# Mutating a nanobody against Gluconobacter wancherniae CheW

The target was the chemotaxis protein CheW from Gluconobacter wancherniae.

Target sequence: MEKVLIFTVGSQTYALDAACISEIRGKIQPTPLPGSPKEILGIINIRGKIFPVIDLGVRLSSDVVGEKKVIIIVESKEKSIGILVDNVSDIEDSSKFTLQNLPSTTPKNIQNLVTAIMSEGDRMIFFLEAEKIISEIAAV

Starting nanobody, numbered sequentially rather than by an antibody scheme: EVQLVESGGGLVQAGGSLRLSCAASGSSLNFLIEGWYRQAPGKQRVVVASIFSDGIIIYSNSVKGRFTISRDNAKNTVYLQMNSLKPEDTAVYYCWLLPEGDKDYWGQGTQVTVSS

In silico complex, binder last:
Amino acid sequence: MEKVLIFTVGSQTYALDAACISEIRGKIQPTPLPGSPKEILGIINIRGKIFPVIDLGVRLSSDVVGEKKVIIIVESKEKSIGILVDNVSDIEDSSKFTLQNLPSTTPKNIQNLVTAIMSEGDRMIFFLEAEKIISEIAAV
Amino acid sequence: EVQLVESGGGLVQAGGSLRLSCAASGSSLNFLIEGWYRQAPGKQRVVVASIFSDGIIIYSNSVKGRFTISRDNAKNTVYLQMNSLKPEDTAVYYCWLLPEGDKDYWGQGTQVTVSS
């Protein structure tokens, strides 16, 4: 992992391995799948490919409802999903951050997707693994 | 033009199992998403399980861990293995397919009835 994409959901800052990102785009309205889990907004069509879209704020139980303006298309092991987030900030070198393990008391819904804390000075960024997000959907 | 034919519905006691099949016929070569919906009396039609062409699978929370969707690409057939059936699973089950470059298609439905 060399570079990370920094983005926001609610009041929290997250990062993804930039190598897992195939596209970043403005939100388009998903087609709903009634009866699906609440974090699944539905499906979108981008140039003939269909992606499920995850509302990351709902999945992580965000305390603040953000603007939800951006969809990040992530891919791992030839599977792809869209992740709806509030804003995308920048791509940064991962080497500028100190990685820390999550405390064992971290809520399980966070531990299932966030695998590390990335710190630099006063900045604390939750690292998400795209494979864990995709596996949670694909494994069910 | 694609046609979907469901089979495998019927009456079963609670705790039992059924396997639904949906065979697709016509000129469709590739699917984008395929799956099963169900409609209980007086309720809207809702997704039960979906399988995407890249292998992602989504289940409704009410069936997760009990139902398994699978697809035989050579036969253009999708299956729903339904285990640990409950009276709440009683519904008409519909196969649904969105092929590449086409509109979506629905089967005629198959009744599943789970007696207590």

All structures and outcomes here are computational predictions, with each effect on binding taken from a computed interface score rather than measured in an experiment.

## Variant 1: Ile56Val/Ile57Arg

Ile56Val/Ile57Arg scored far below the starting design, which served as the template. In the binder's CDR2, Ile56 had rested against CheW's Pro52 and Lys79, while Ile57 only grazed the target's Ile137 and Ala138. The variant could not be placed reliably on CheW. A shorter side chain at 56 or a charge near those nonpolar helix residues might have been responsible.

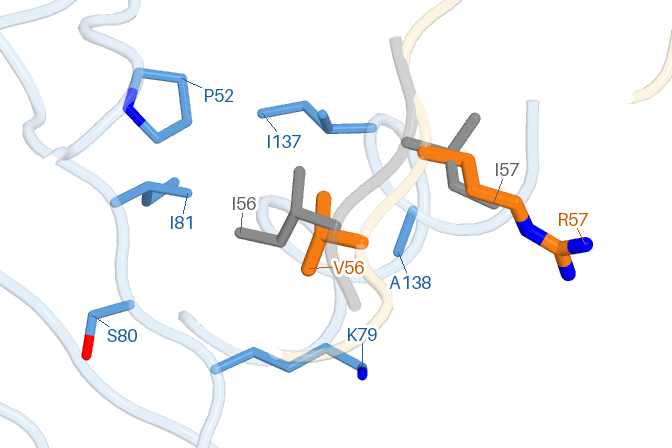
Ile56Val/Ile57Arg overlaid on the template's pose near CheW's Pro52, Lys79, Ile137 and Ala138, with old side chains gray, new ones orange and target residues blue. Dashes in these pictures mark polar contacts in a single prediction; the text counts only contacts that most of the models share.

## Variant 2: Gly55Arg/Tyr59Phe

With Gly55Arg/Tyr59Phe, predicted affinity fell sharply. Both positions lie in CDR2, where Gly55 had brushed CheW's Lys79 and Tyr59 had leaned on its Val140. One mutation put a bulky cation near a lysine and the other removed a hydroxyl, but no dependable binding mode emerged to show which mattered.

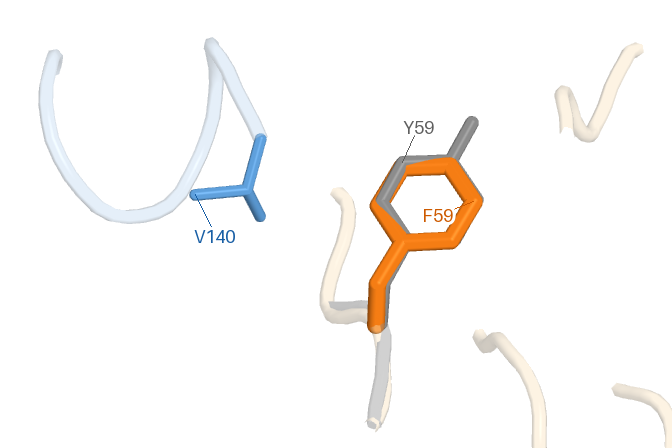
Tyr59Phe superimposed on the template's pose, beside CheW's Val140.

## Variant 3: Gly55Ser/Ile56Val

Gly55Ser/Ile56Val was inferior by the score, and its position on CheW was uncertain. Serine is a small addition next to the target's Lys79, but glycine can adopt backbone angles that other residues resist, so the CDR2 turn may have been strained. Trimming Ile56, which had touched CheW's Pro52, could also have contributed.

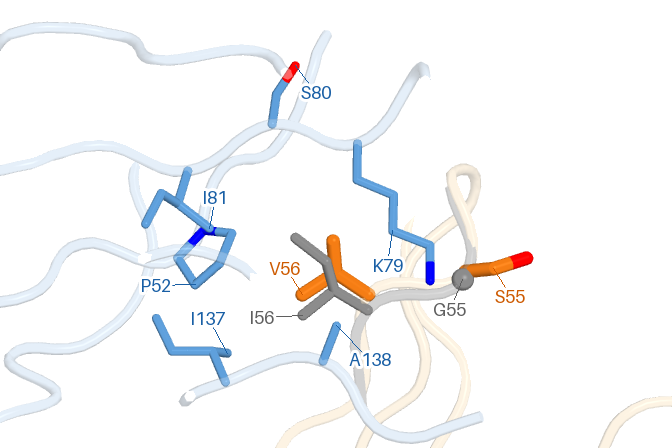
Gly55Ser/Ile56Val with CheW's Pro52, Lys79, Ser80 and Ile81.

## Variant 4: Asp54Asn/Gly55Val

The calculation strongly disfavored Asp54Asn/Gly55Val. In the template, Asp54 of CDR2 lay against CheW's Lys79, hydrogen-bonded to it through the binder's backbone, and also bonded to the backbone of the target's Ser80. The variant had no trustworthy docked structure. Asparagine keeps roughly the shape of aspartate, so branched valine in place of glycine seemed the likelier disturbance, though the pair could not be separated.

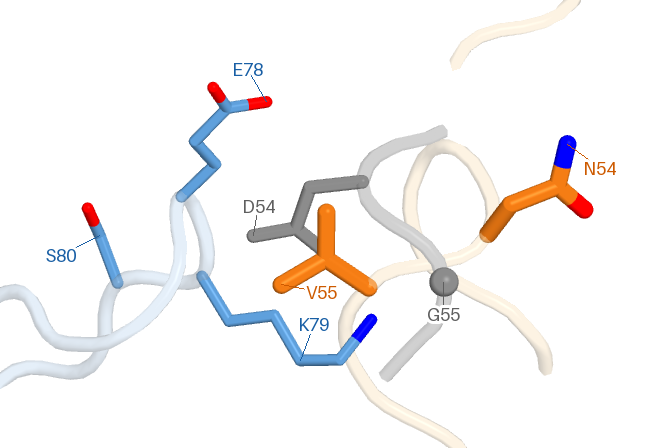
Asp54Asn/Gly55Val laid over the template's pose, near CheW's Glu78, Lys79 and Ser80.

## Variant 5: Phe52Tyr

On its own, Phe52Tyr scored far below the template. The binder's Phe52, in CDR2, had sat on a hydrophobic patch formed by CheW's Ile43, Ile50 and Pro52. Tyrosine keeps the ring and adds only a hydroxyl, yet the model no longer settled on a placement. The hydroxyl may have been hard to accommodate in this particular template, but the contacts did not explain so large a drop.

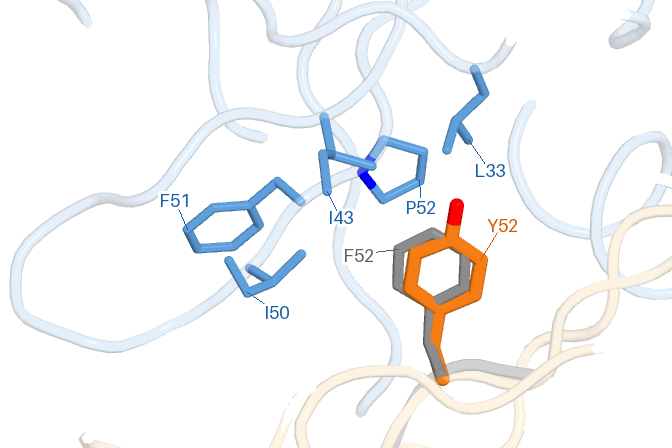
Phe52Tyr overlaid on the template's pose among CheW's Leu33, Ile43, Ile50 and Pro52.

## Variant 6: Phe52Lys/Ile57Asn

Predicted affinity fell steeply for Phe52Lys/Ile57Asn, and the docking was unreliable. Lysine replaced the ring on CheW's Ile43, Ile50 and Pro52 with a flexible, charged chain, a poor chemical match for that patch. That was probably the greater cost, since the binder's Ile57 had made only marginal contact, although neither mutation was tested alone.

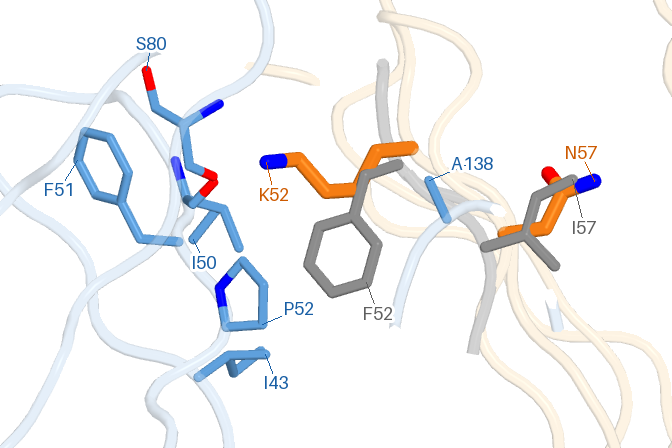
Phe52Lys/Ile57Asn superimposed on the template's pose, with CheW's Ile43, Ile50, Pro52 and Ala138.

## Variant 7: Gly55Asp

The calculation disfavored the single mutation Gly55Asp. An acid near CheW's Lys79 might in principle form a salt bridge, but the variant gave no convincing complex. Since the binder's Gly55 had hardly touched the target, its value more likely lay in the shape it allowed CDR2 to take.

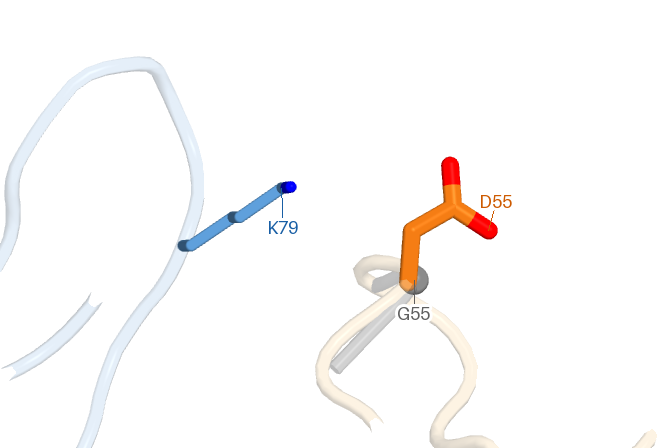
Gly55Asp next to CheW's Lys79.

## Variant 8: Leu32Trp/Ile56Val

Leu32Trp/Ile56Val scored about level with the template, which was kept. In CDR1, Leu32 had touched CheW's Ile50, and the larger tryptophan reached Gly48 as well. The binder's Val56 still met the target's Lys79 but exchanged Pro52 for Ile81, and the binder's Ile33 picked up CheW's Ile43.

Against that, the backbone hydrogen bond from Asp54 to the target's Lys79 disappeared, as did the contacts of Tyr59 with CheW's Val140 and of Leu98 with its Ile50. Gains and losses apparently cancelled. Valine at 56 was thus tolerable here, casting more suspicion on its partner mutations in variants 1 and 3.

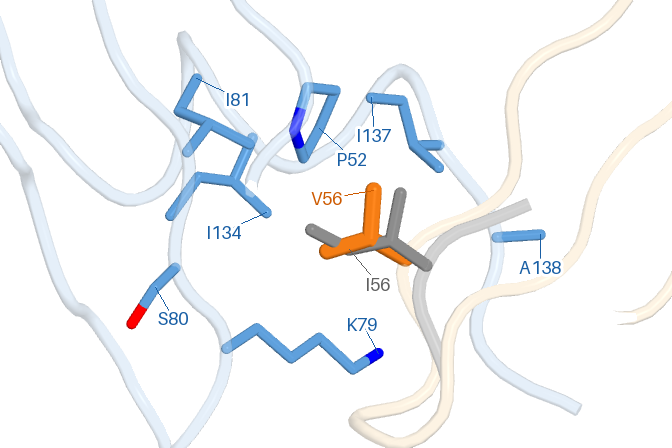
Ile56Val with CheW's Pro52, Lys79, Ser80 and Ile81.

## Variant 9: Leu32Val/Gly55Glu

Leu32Val/Gly55Glu was far inferior by the score, with no well-defined placement. Valine offered less reach toward CheW's Ile50 than leucine had, while glutamate again put an acid in place of the CDR2 glycine near the target's Lys79. Given the Gly55Asp result, the latter was the more plausible cause.

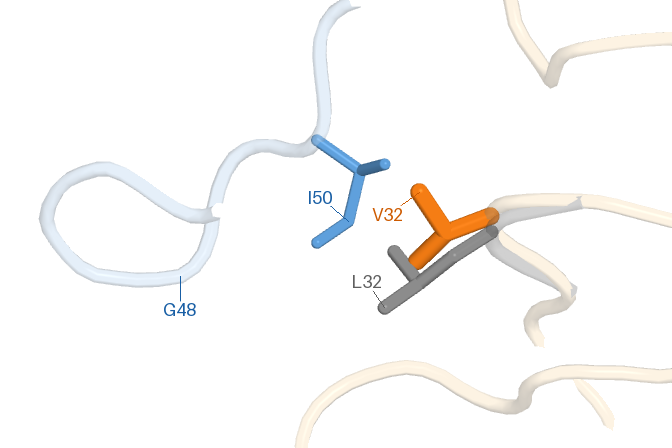
Leu32Val beside CheW's Gly48 and Ile50.

## Variant 10: Leu32Phe/Asp54Asn

For Leu32Phe/Asp54Asn, the modelled interface deteriorated badly, and the nanobody's position became uncertain. Phenylalanine was a reasonable chemical match for CheW's Ile50, and the larger tryptophan had fitted there. Asparagine may instead have upset the hydrogen bonding between position 54 and the target's Lys79 and Ser80, which would also implicate it in variant 4. It was never tested alone, however.

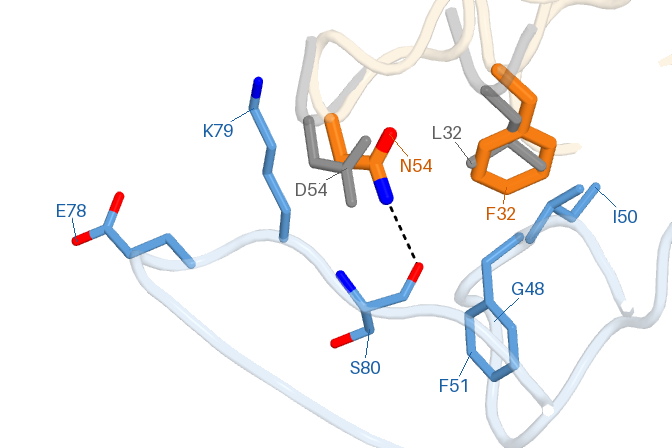
Leu32Phe/Asp54Asn with CheW's Gly48, Ile50, Lys79 and Ser80.

## Variant 11: Asp54Val/Asp102Glu

Asp54Val/Asp102Glu scored above the template and replaced it. Val54 gave up aspartate's contacts with CheW's Lys79, nestled against Phe51 and Ser80, and formed a backbone-to-backbone hydrogen bond with Ser80. The binder's Ile33 also gained the target's Ile50. Meanwhile, Val47 lost touch with CheW's Leu33, Ile56 with its Lys79, and Ile58 with its Ile137.

Position 102, in CDR3, had no lasting target contact with either acid. The gain therefore probably came from a compact, nonpolar residue suiting the surface near CheW's Phe51, although an indirect effect of Glu102 could not be excluded.

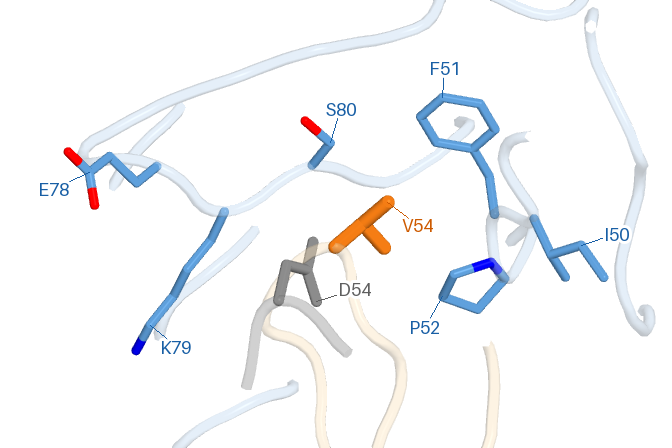
Asp54Val near CheW's Phe51, Lys79 and Ser80.

## Variant 12: Phe52Arg

In the new template, Phe52Arg made predicted affinity fall sharply. The phenyl ring had still covered CheW's Ile43, Ile50 and Pro52, and with arginine no credible complex was found. As with lysine, the likely problem was a charged group on a nonpolar patch, and this time no second mutation clouded the result.

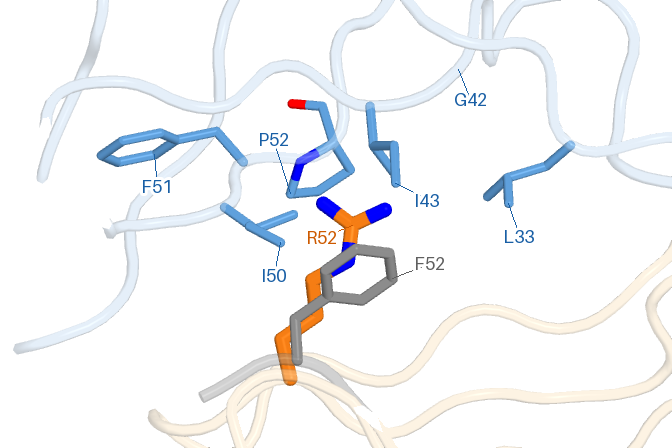
Phe52Arg laid over the template's pose, facing CheW's Ile43, Ile50 and Pro52.

## Variant 13: Leu32Asn/Leu98Met

The modelled interface improved greatly with Leu32Asn/Leu98Met, which became the template. Leu32 had offered only nonpolar contact to CheW's Ile50. Asn32 kept that contact and added hydrogen bonds to the backbone of the target's Gly48 and Ile50. In CDR3, Leu98 had by then been only skimming Ile50, whereas the longer, more flexible Met98 settled against it.

The binder's Val54 also gained CheW's Lys49, while Tyr59 drew back from the target's Val140. The two mutations seemed complementary, with an amide satisfying backbone groups and a methionine covering a nonpolar side chain, but their shares of the gain were not separated.

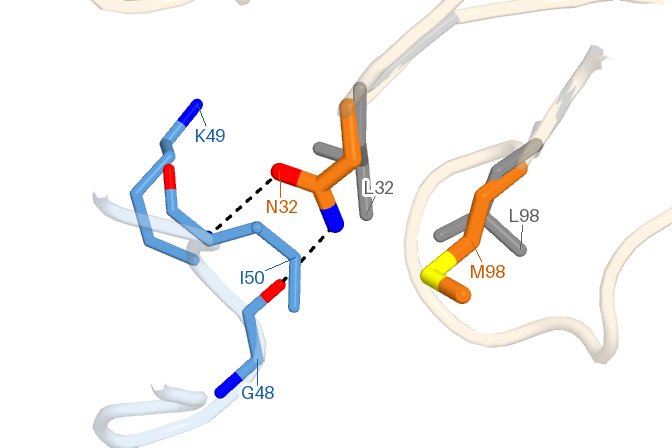
Leu32Asn/Leu98Met around CheW's Gly48, Lys49 and Ile50.

## Variant 14: Val54Glu

Val54Glu scored far below the template. Glutamate formed a salt bridge with CheW's Lys49 and hydrogen bonds to Ser80, but gave up valine's contact with Phe51 and the backbone-to-backbone bond with Ser80. Elsewhere, Asn32 lost its hydrogen bond to the target's Ile50, Met98 slid from Ile50 to Ile43, and Ile56 regained CheW's Lys79.

The longer, charged side chain appeared to have shifted the binder away from its best contacts. A new salt bridge need not pay for such losses, particularly since charged groups must shed water to pair.

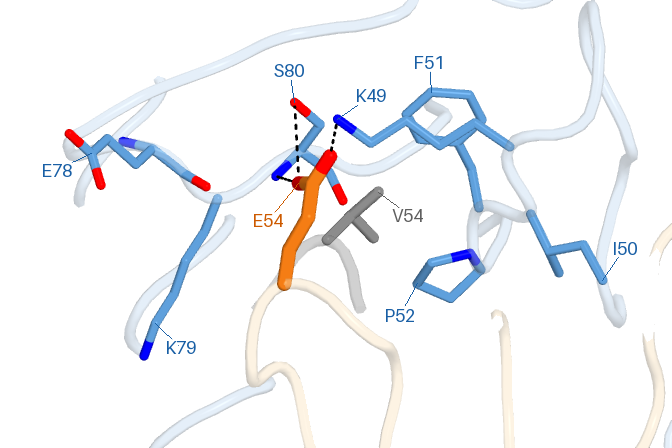
Val54Glu with CheW's Lys49, Phe51 and Ser80.

## Variant 15: Phe52Asn/Tyr59Phe

Phe52Asn/Tyr59Phe was heavily disfavored by the calculation and could not be docked with any certainty. The binder's Tyr59 had been making only glancing contact with CheW's Pro37 and Val140, so losing its hydroxyl seemed the lesser change. More probably, a small polar asparagine could not cover the target's Ile43, Ile50 and Pro52 as the ring had.

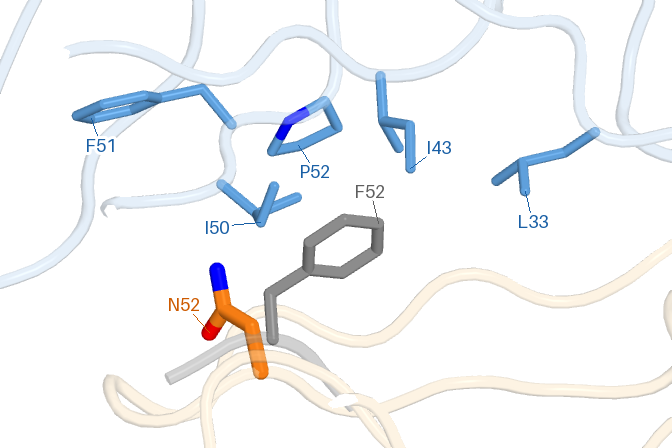
Phe52Asn overlaid on the template's pose near CheW's Ile43, Ile50 and Pro52.

## Variant 16: Phe52Tyr

Predicted affinity rose with Phe52Tyr, and the mutation was kept. Tyrosine contacted the same CheW residues as phenylalanine: Ile43, Ile50 and Pro52. The binder's Trp96 gained the target's Leu33, while framework Val47 lost CheW's Ser36. No hydrogen bond from the hydroxyl appeared, so the contacts did not clearly explain the gain.

This mutation had scored very poorly in variant 5. The template had since acquired Asp54Val/Asp102Glu and Leu32Asn/Leu98Met, which may have seated the binder so that the larger side chain fitted.

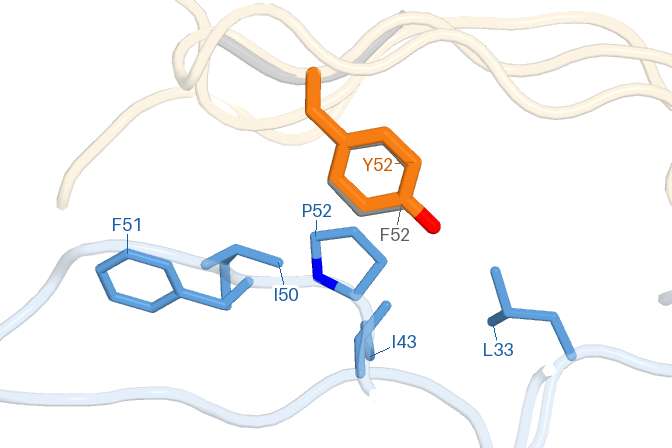
Phe52Tyr among CheW's Leu33, Ile43, Ile50 and Pro52.

## The final design and what CheW wants from a binder

The best design was variant 16, carrying Leu32Asn/Phe52Tyr/Asp54Val/Leu98Met/Asp102Glu. It scored far above the starting nanobody, and its interface was predicted with confidence.

Final sequence: EVQLVESGGGLVQAGGSLRLSCAASGSSLNFNIEGWYRQAPGKQRVVVASIYSVGIIIYSNSVKGRFTISRDNAKNTVYLQMNSLKPEDTAVYYCWLMPEGEKDYWGQGTQVTVSS

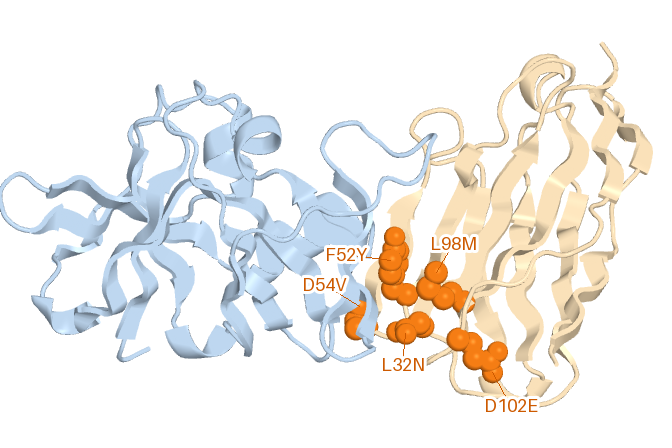
The final complex, with CheW pale blue, the nanobody pale orange and the side chains that differ from the start as orange spheres.

The predictions favored nonpolar cover for CheW's Ile43, Ile50 and Pro52. That meant an aromatic ring at binder position 52, with tyrosine preferred only in the later template, supported by Ile33, Ile56, Ile58 and Met98. At the edges of this patch they favored hydrogen bonds to the target's backbone: an asparagine at 32 reaching Gly48 and Ile50, and a compact valine at 54 lying against Phe51 while its main chain paired with Ser80.

Unmutated residues completed the modelled interface. Framework Val46, Val47 and Asn61, together with Trp96, met CheW's Leu33–Pro37 loop, where Val47 formed a backbone hydrogen bond with Pro34. The binder's Glu100 made a salt bridge with the target's Lys49.

The calculations argued against charged or small polar residues at 52 and against replacing Gly55, although most of those mutations came paired with another. They also disfavored glutamate at 54, where a salt bridge came at the expense of nonpolar contact and backbone hydrogen bonds.